A binder at this site has to cover a patch of small and nonpolar side chains, spread over neighbouring helices, while accommodating the charged and polar groups around it. The target is a STAS domain-containing protein from Planctomycetaceae, and the binder is a three-helix miniprotein of 67 residues. All structures and binding effects described here are computed, and none has been tested experimentally.

Target sequence: MSTLQCTEPQTSLRVIELLSLPSEEIDAQFRQMEEVEIIDFGHVESVTSWFIASLAKSLLERTSSSPELQIVSTTDQVQRTLTACGLSEFIN

Starting binder: SEMREIWKELKKIARGEKKGVSKETIREVIKKFKKFNKKYGSGDPEMVEQVASGLEAFLIEKLEKKQ

Co-folded model of the target and the binder:
């Protein structure tokens, strides 16, 4: 079995970098978020419903030992999208 | 808040921490999710539907894998 592994600790996840990846790789990154504390929306103007759903699934997969998650650097438009989908409590 | 409680329920289902979960259990929690966000989140109802559908499918898939 061949698996790509991230060898660096990930406490901050930059969304703009994720958006440059194919969708299956974005989903894979979200499956590896157990240690992430911050999801950074810097430079992100908008996101799709697919992206939000993928993020929401990852939030459900986090264990009780995962740190509290904070969403930061959101524009008004991104905040409205997140709020409409029930994620406003995670926005700092 | 009500949204925090809905997330708590979804998390318990996803983590297998709730006994006696059926597909109907999942659909009821997702129904609460949609109802709350369409009523109070003045955003795009289609986006709420698509996110909810993705969460529902995900949870049902996890339920079916548990056997």
């Amino acid at each position: 079995m061949s698996t790509l592994q991230c060898t660096e600790p990930q406490t901050s996840l930059r969304v703009i970098e994720l958006l440059s990846l194919p969708s299956e790789e974005i989903d894979a990154q979200f499956r590896q978020m157990e240690e992430v504390e911050i999801i950074d929306f810097g430079h992100v103007e908008s996101v799709t419903s697919w992206f939000i759903a993928s993020l929401a699934k990852s939030l459900l997969e986090r264990t009780s030992s995962s740190p509290e998650l904070q969403i930061v650097s959101t524009t008004d438009q991104v905040q409205r999208t997140l709020t409409a989908c029930g994620l406003s409590e995670f926005i700092n | 808040s009500e949204m925090r409680e809905i997330w708590k329920e979804l998390k318990k289902i996803a983590r297998g921490e709730k006994k006696g979960v059926s597909k109907e259990t999942i659909r009821e929690v997702i129904k609460k999710f949609k109802k709350f966000n369409k009523k109070y989140g003045s955003g795009d109802p289609e986006m709420v539907e698509q996110v909810a559908s993705g969460l529902e499918a995900f949870l049902i898939e996890k339920l079916e894998k548990k056997q």

In the starting model, binder helix 1 lays W7, L10, K11 and A14 against target L60. Helix 2 brings F33 and N37 to target C85, and helix 3 runs M47, Q50, V51, L55 and F58 along the target helix spanning S49 to E61. Each trial changes the incumbent, the best design so far, and is compared with it.

Trial 1, W7->I/V48->I, scores below the starting design. Binder W7 rests against target A56, L60, G86 and L87 and hydrogen-bonds to the G86 backbone, whereas isoleucine only grazes the area. Binder I48 sits more snugly on target A84. The short, branched residue at 7 is the likelier liability, though the changes are not separated.

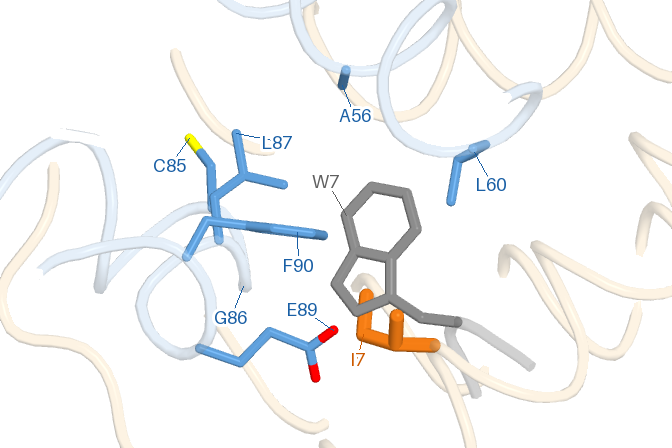
W7->I near target A56, L60, G86 and L87, with the old side chain gray, the new one orange and target residues blue. Each close-up shows one of several predicted models, with close polar atoms joined by dashes; the text follows the consensus of the predictions, so the two can differ.

Trial 2, M3->F/D44->E/Q50->N, leaves the modelled interaction about the same. Binder F3 covers target G86 as methionine does, and N50 keeps the hydrogen bond to target S49. The longer E44 reaches from its loop to hydrogen-bond with target T81, but there is no net gain, and the starting design stays.

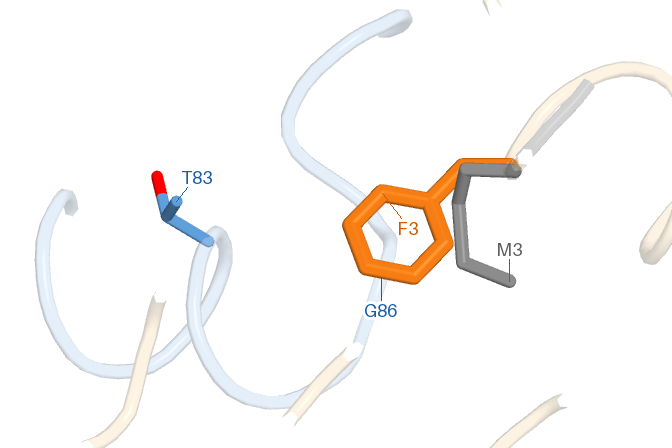
M3->F beside target T83 and G86.

Trial 3, Q50->N/L55->H/L59->F, is predicted to be very harmful. The binder cannot be placed reliably, so there are no new contacts to read. In the incumbent, L55 lies on target A56 and K57, and binder L59 skims target L60. Since N50 is tolerated in trial 2, suspicion falls on the polar ring at 55 or the added bulk at 59.

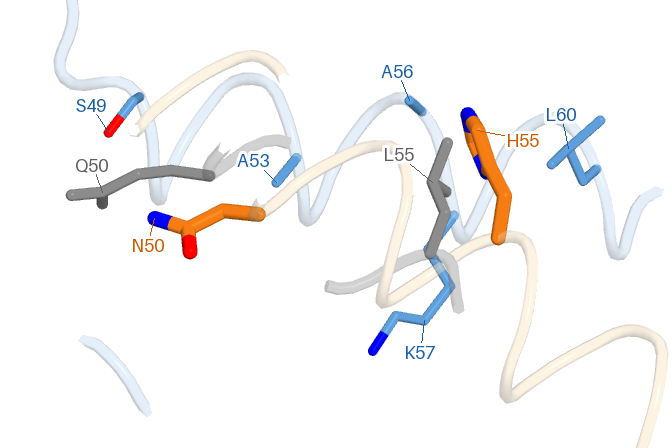
L55->H and Q50->N with target S49, A53, A56 and K57.

In trial 4, R4->A is predicted to be harmless, though no improvement. Alanine gives up the salt bridge from binder helix 1 to target E89. That pair apparently contributes little, as is common when water competes for both charges. The incumbent keeps R4.

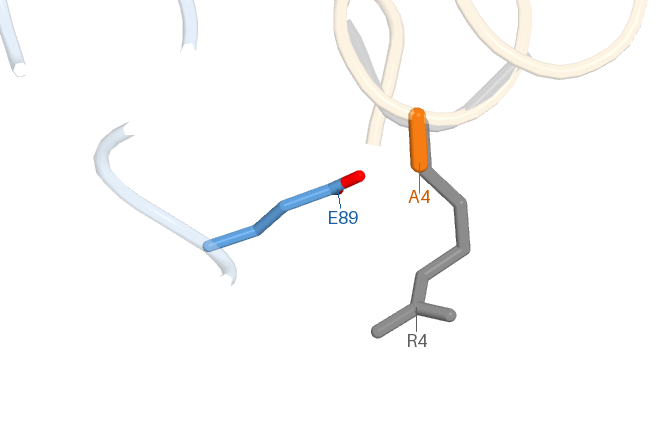
R4->A opposite target E89.

Trial 5, A14->V/N37->Q/L55->D, scores far below the incumbent, and no dependable complex emerges. It alters the binder's contacts with target L60, the G86 backbone and A56 all at once. Aspartate at 55 is a plausible culprit, since a carboxylate is costly to bury against alanine, but the other changes may share the blame.

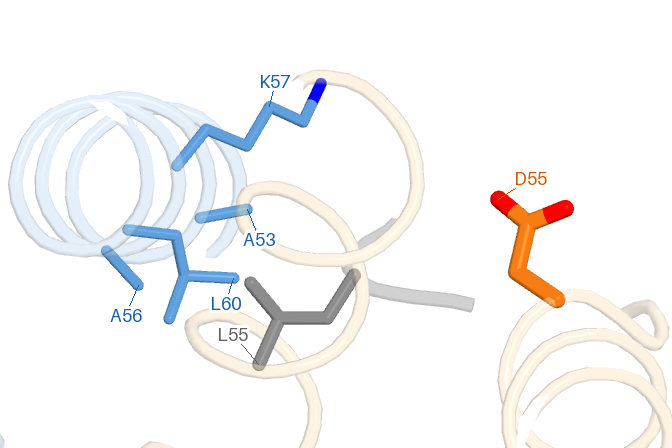
L55->D laid onto the incumbent's pose, near target A53, A56, K57 and L60.

With F33->L/L55->R/L59->M in trial 6, the modelled interaction gets much weaker, and the binder's position is again uncertain. It gives up the aromatic ring on target C85 and puts a positive charge where leucine meets target K57. Either could be costly, but there is no trustworthy structure to check.

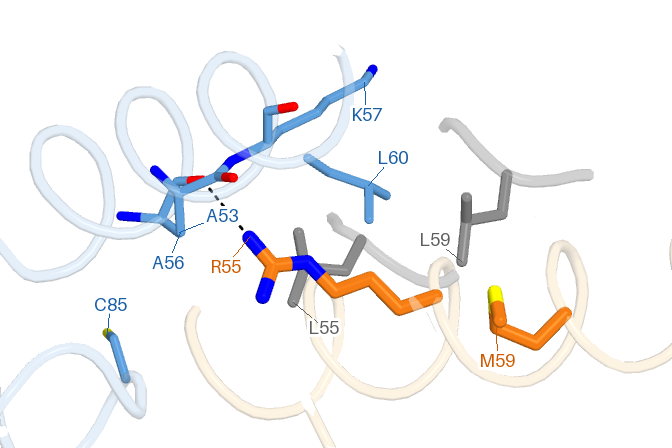
L55->R and L59->M with target A56, K57, L60 and C85.

Trial 7, K11->R/D44->V, scores above the starting design and becomes the incumbent. Binder R11 lies on target L60 as lysine does, and V44, like aspartate, only brushes target A84. Binder R4 gains a backbone hydrogen bond with target E89. Removing a charge beside a nonpolar patch may help, but the contacts do not clearly explain the gain.

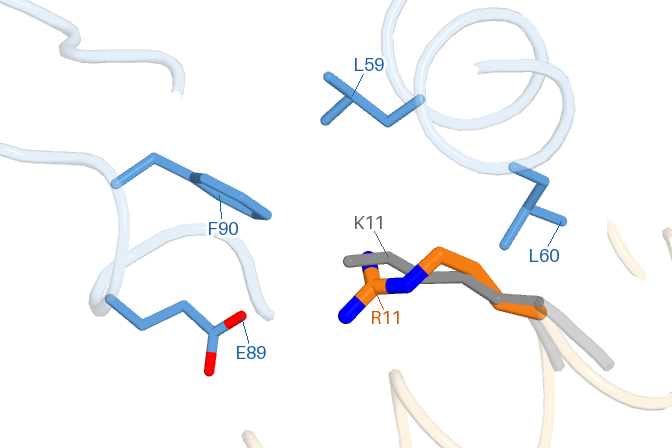
K11->R near target L59, L60, E89 and F90.

Trial 8, V51->M, is inferior by the score. In binder helix 3, valine fits among target S49, I52 and C85. Methionine trades S49 for A53, and neighbouring binder Q50 loses its packing against target S49. This suggests a space suited to a compact side chain, where extra length disturbs the fit.

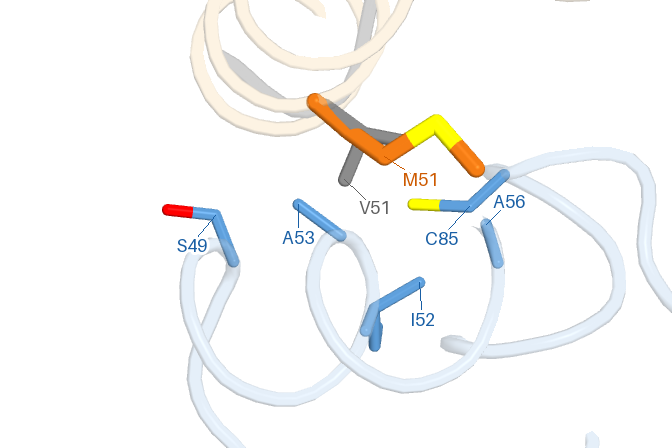
V51->M among target S49, I52, A53 and C85.

In trial 9, F33->M/L55->M/L59->E makes the modelled interaction far weaker. Binder M33 has no lasting contact, M55 shifts from target K57 toward A53, and E59 sits close to target E61, where like charges should repel. Binder W7 also loses its hydrogen bond to target G86. The disturbance spans the binder's helices and cannot be assigned to one change.

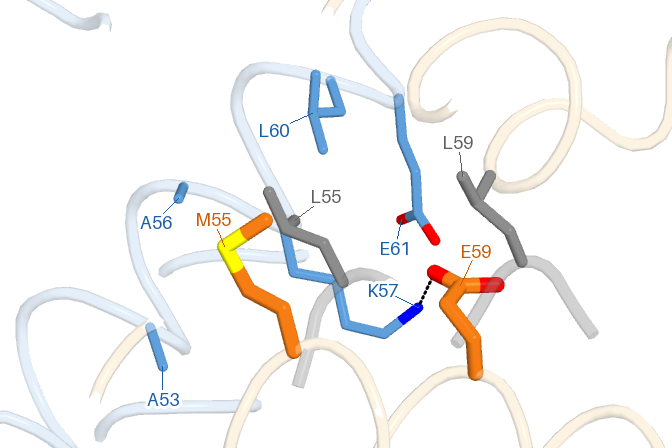
L55->M and L59->E facing target A53, A56, K57, L60 and E61.

Trial 10, V44->Y/M47->N/V48->W, is far inferior by the score. Binder M47 spans target T48, S49 and T81, while the shorter, polar asparagine reaches only S49. Binder W48 merely skims target A84 and C85, and Y44 finds no stable partner. Lost nonpolar coverage and misplaced bulk may together unseat the start of helix 3.

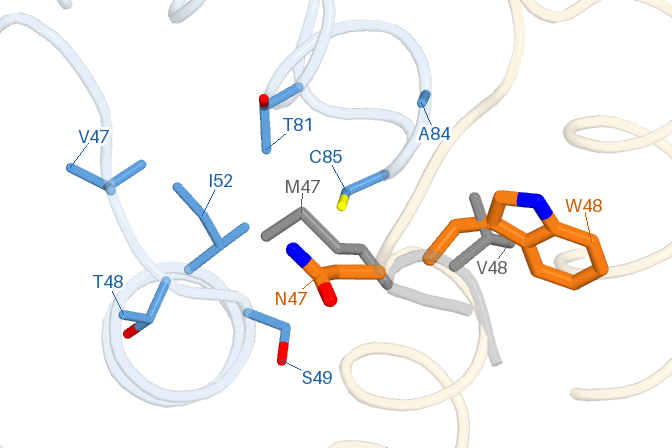
M47->N and V48->W near target T48, S49, T81, A84 and C85.

Trial 11 makes S1->T/L55->Y and scores far below the incumbent. Binder Y55 leaves target K57 for L60 and hydrogen-bonds to the target C85 backbone. Binder W7 turns to target E89, losing A56 and its bond to G86. Since the binder's first residue hardly meets the target, the likelier cause is tyrosine crowding the middle of the interface.

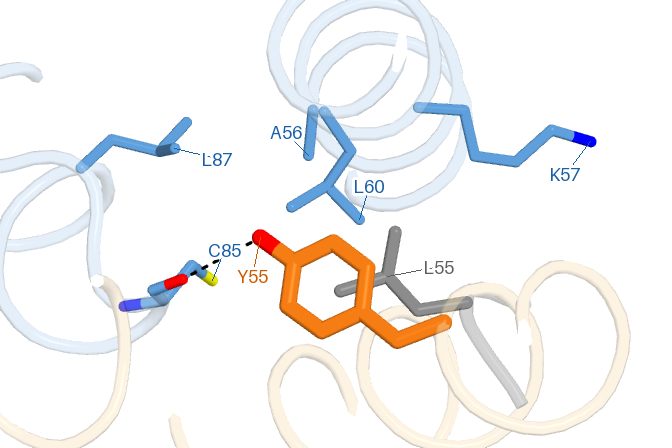
L55->Y among target A56, K57, L60, C85 and L87.

The lone change in trial 12, L10->I, is predicted to be very harmful. Both isomers touch target L60, and the visible loss, between binder L55 and target K57, seems too small to explain the result. Branching at the beta carbon may fit helix 1 poorly or alter how the binder's helices meet.

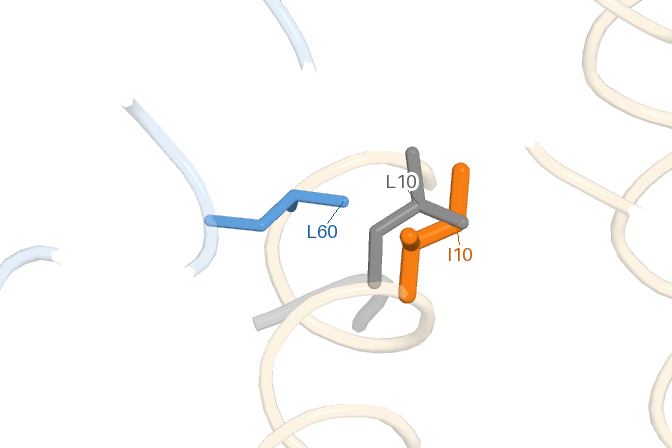
L10->I beside target L60.

Trial 13, W7->V/Y40->V/V51->W, scores far below the incumbent and yields no credible placement. Valine cannot match the reach of binder W7 across target A56, L59, L60, L87 and F90, while binder Y40 has no regular contact to lose. Tryptophan at 51 probably overfills a space where even methionine is disfavoured, though its share is unknown.

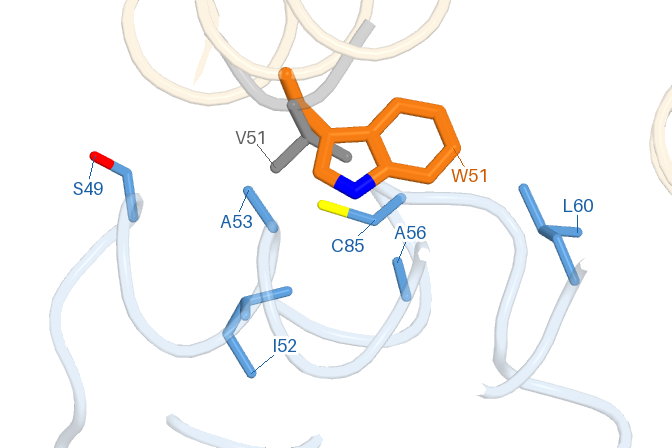
V51->W with target S49, I52, A53, A56 and C85.

In trial 14, V44->Y alone makes the modelled interaction stronger and is carried forward. Where valine only brushes target A84, the ring extends from the binder's loop over target R80, T81 and A84, and this added coverage probably explains the gain. The loss in trial 10 therefore appears to depend on the accompanying changes at 47 and 48.

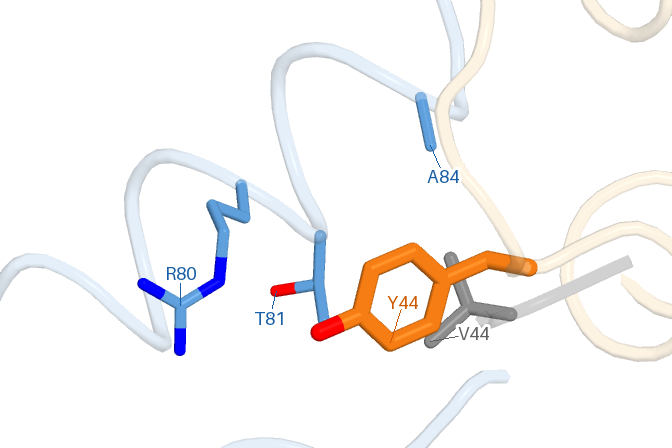
V44->Y beside target R80, T81 and A84.

Trial 15, W7->M/Y40->E/Q50->E, is predicted to be helpful, and all three changes enter the incumbent. Binder M7 keeps only target G86 from tryptophan's broad footprint, but R11 now forms a salt bridge with target E89. Binder N37 moves its hydrogen bond from the backbone of target G86 to that of A84, where binder S42 also settles. Binder E50 retains the bond to target S49, and E40 stays off the interface. No single change can take the credit, but tryptophan is evidently replaceable in this setting.

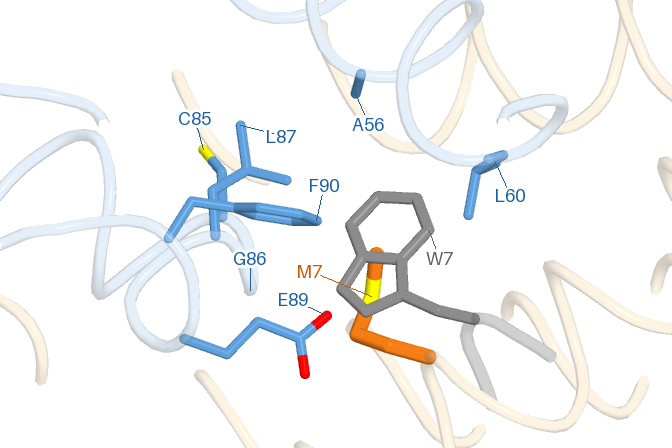
W7->M near target A56, L60, G86, L87 and E89.

Trial 16, L10->F, scores below the incumbent. The ring still meets target L60, but binder L55 comes away from target A56 and K57. Taken with the isoleucine result, this suggests that leucine's shape matters at position 10, perhaps for packing within the binder, and that hydrophobicity alone is insufficient.

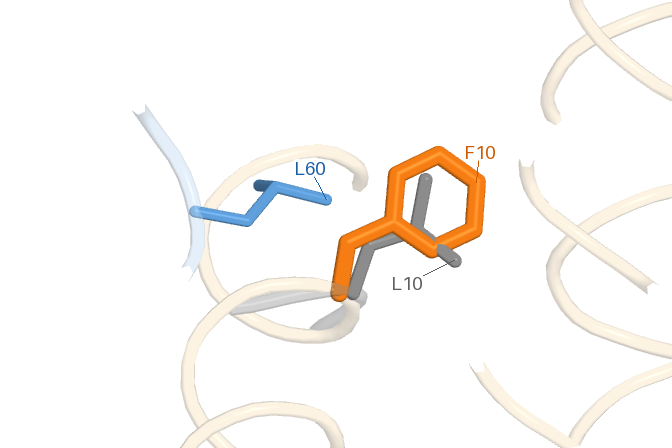
L10->F next to target L60.

Trial 17, R4->V/F58->W, scores about level with the incumbent and is not kept. Binder V4 drops the salt bridge to target E89, while W58 adds target L60 to its contacts with K57 and E61. Binder L55 again leaves target A56 and K57, this time without net cost, so that loss alone may not explain trial 16.

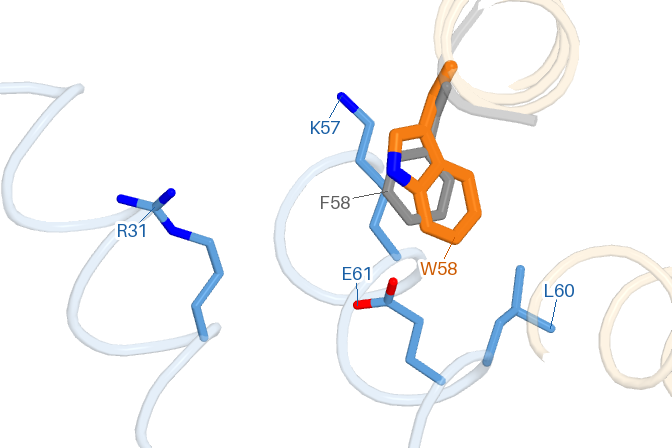
F58->W with target R31, K57, L60 and E61.

In trial 18, F33->M/E50->R/F58->Y is predicted to be harmless, and the incumbent stands. Binder Y58 adds a hydrogen bond to target E61, M33 has only a light touch on target C85, and R50 stays against target S49 without the hydrogen bond. Gains and losses may cancel, or each may be small.

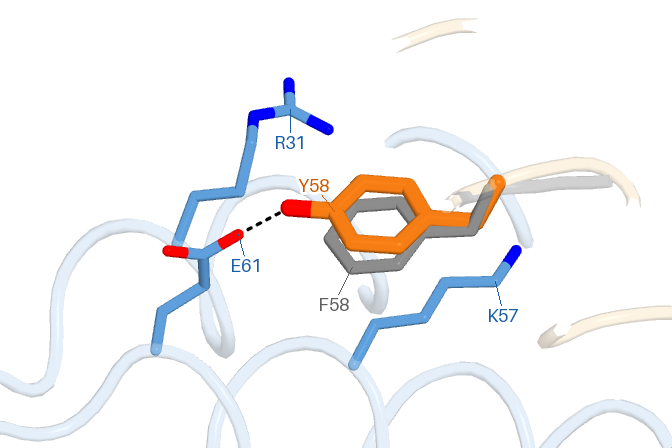
F58->Y near target R31, K57 and E61.

Trial 19, S42->G/V48->I, makes no appreciable difference to the score and is not adopted. Glycine removes binder S42's contact with target A84, and binder N37 loses its bond to that residue's backbone, while I48 covers A84 as valine does. Those lost contacts seem dispensable, at least with isoleucine at 48.

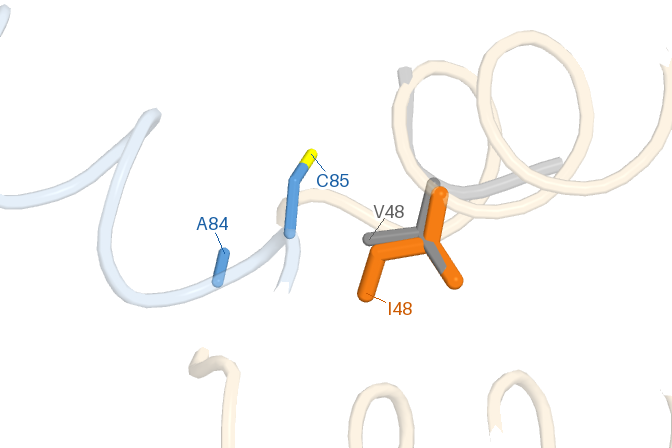
V48->I beside target A84 and C85.

The best design is the one from trial 15, carrying W7->M/K11->R/Y40->E/D44->Y/Q50->E relative to the start. It scores far above the starting design, and its interface is predicted with confidence.

Final binder: SEMREIMKELRKIARGEKKGVSKETIREVIKKFKKFNKKEGSGYPEMVEEVASGLEAFLIEKLEKKQ

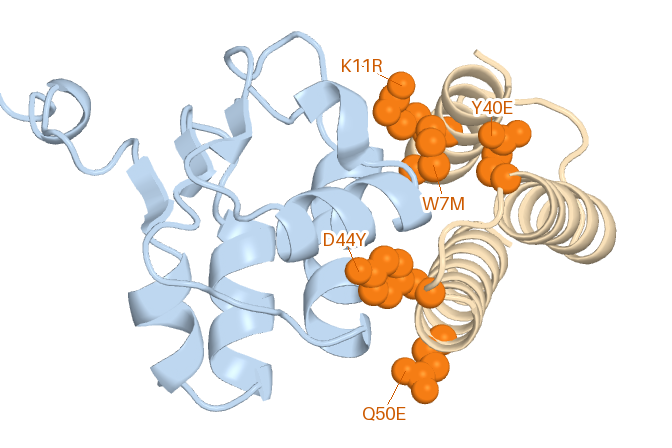
The final complex, with the target pale blue, the binder pale orange and side chains that differ from the start as orange spheres.

The predictions favor a closely fitted nonpolar centre: binder L10 on target L60, a compact V51 among target S49, I52 and C85, and L55 on target A56 and K57. Single changes support the choices at 10 and 51. Every design replacing L55 scores far lower, though each carries other changes too. Toward target R80, T81 and A84, the models favor tyrosine at binder position 44, the only gain isolated to one change, apparently supported by methionine at 47 and a modest aliphatic residue at 48.

Elsewhere there is more latitude. The best model pairs binder R11 with target E89 and binder E50 with target S49, and methionine serves at binder position 7 in that company. Binder position 58 accepts each aromatic tried against target K57 and E61, and the salt bridge from binder R4 appears optional. The predictions argue against reshaping the binder's L10, enlarging V51, putting charge or rings at 55, and combining a short polar residue at 47 with a bulky one at 48. More tentatively, they also disfavor an acid at binder position 59, next to target E61.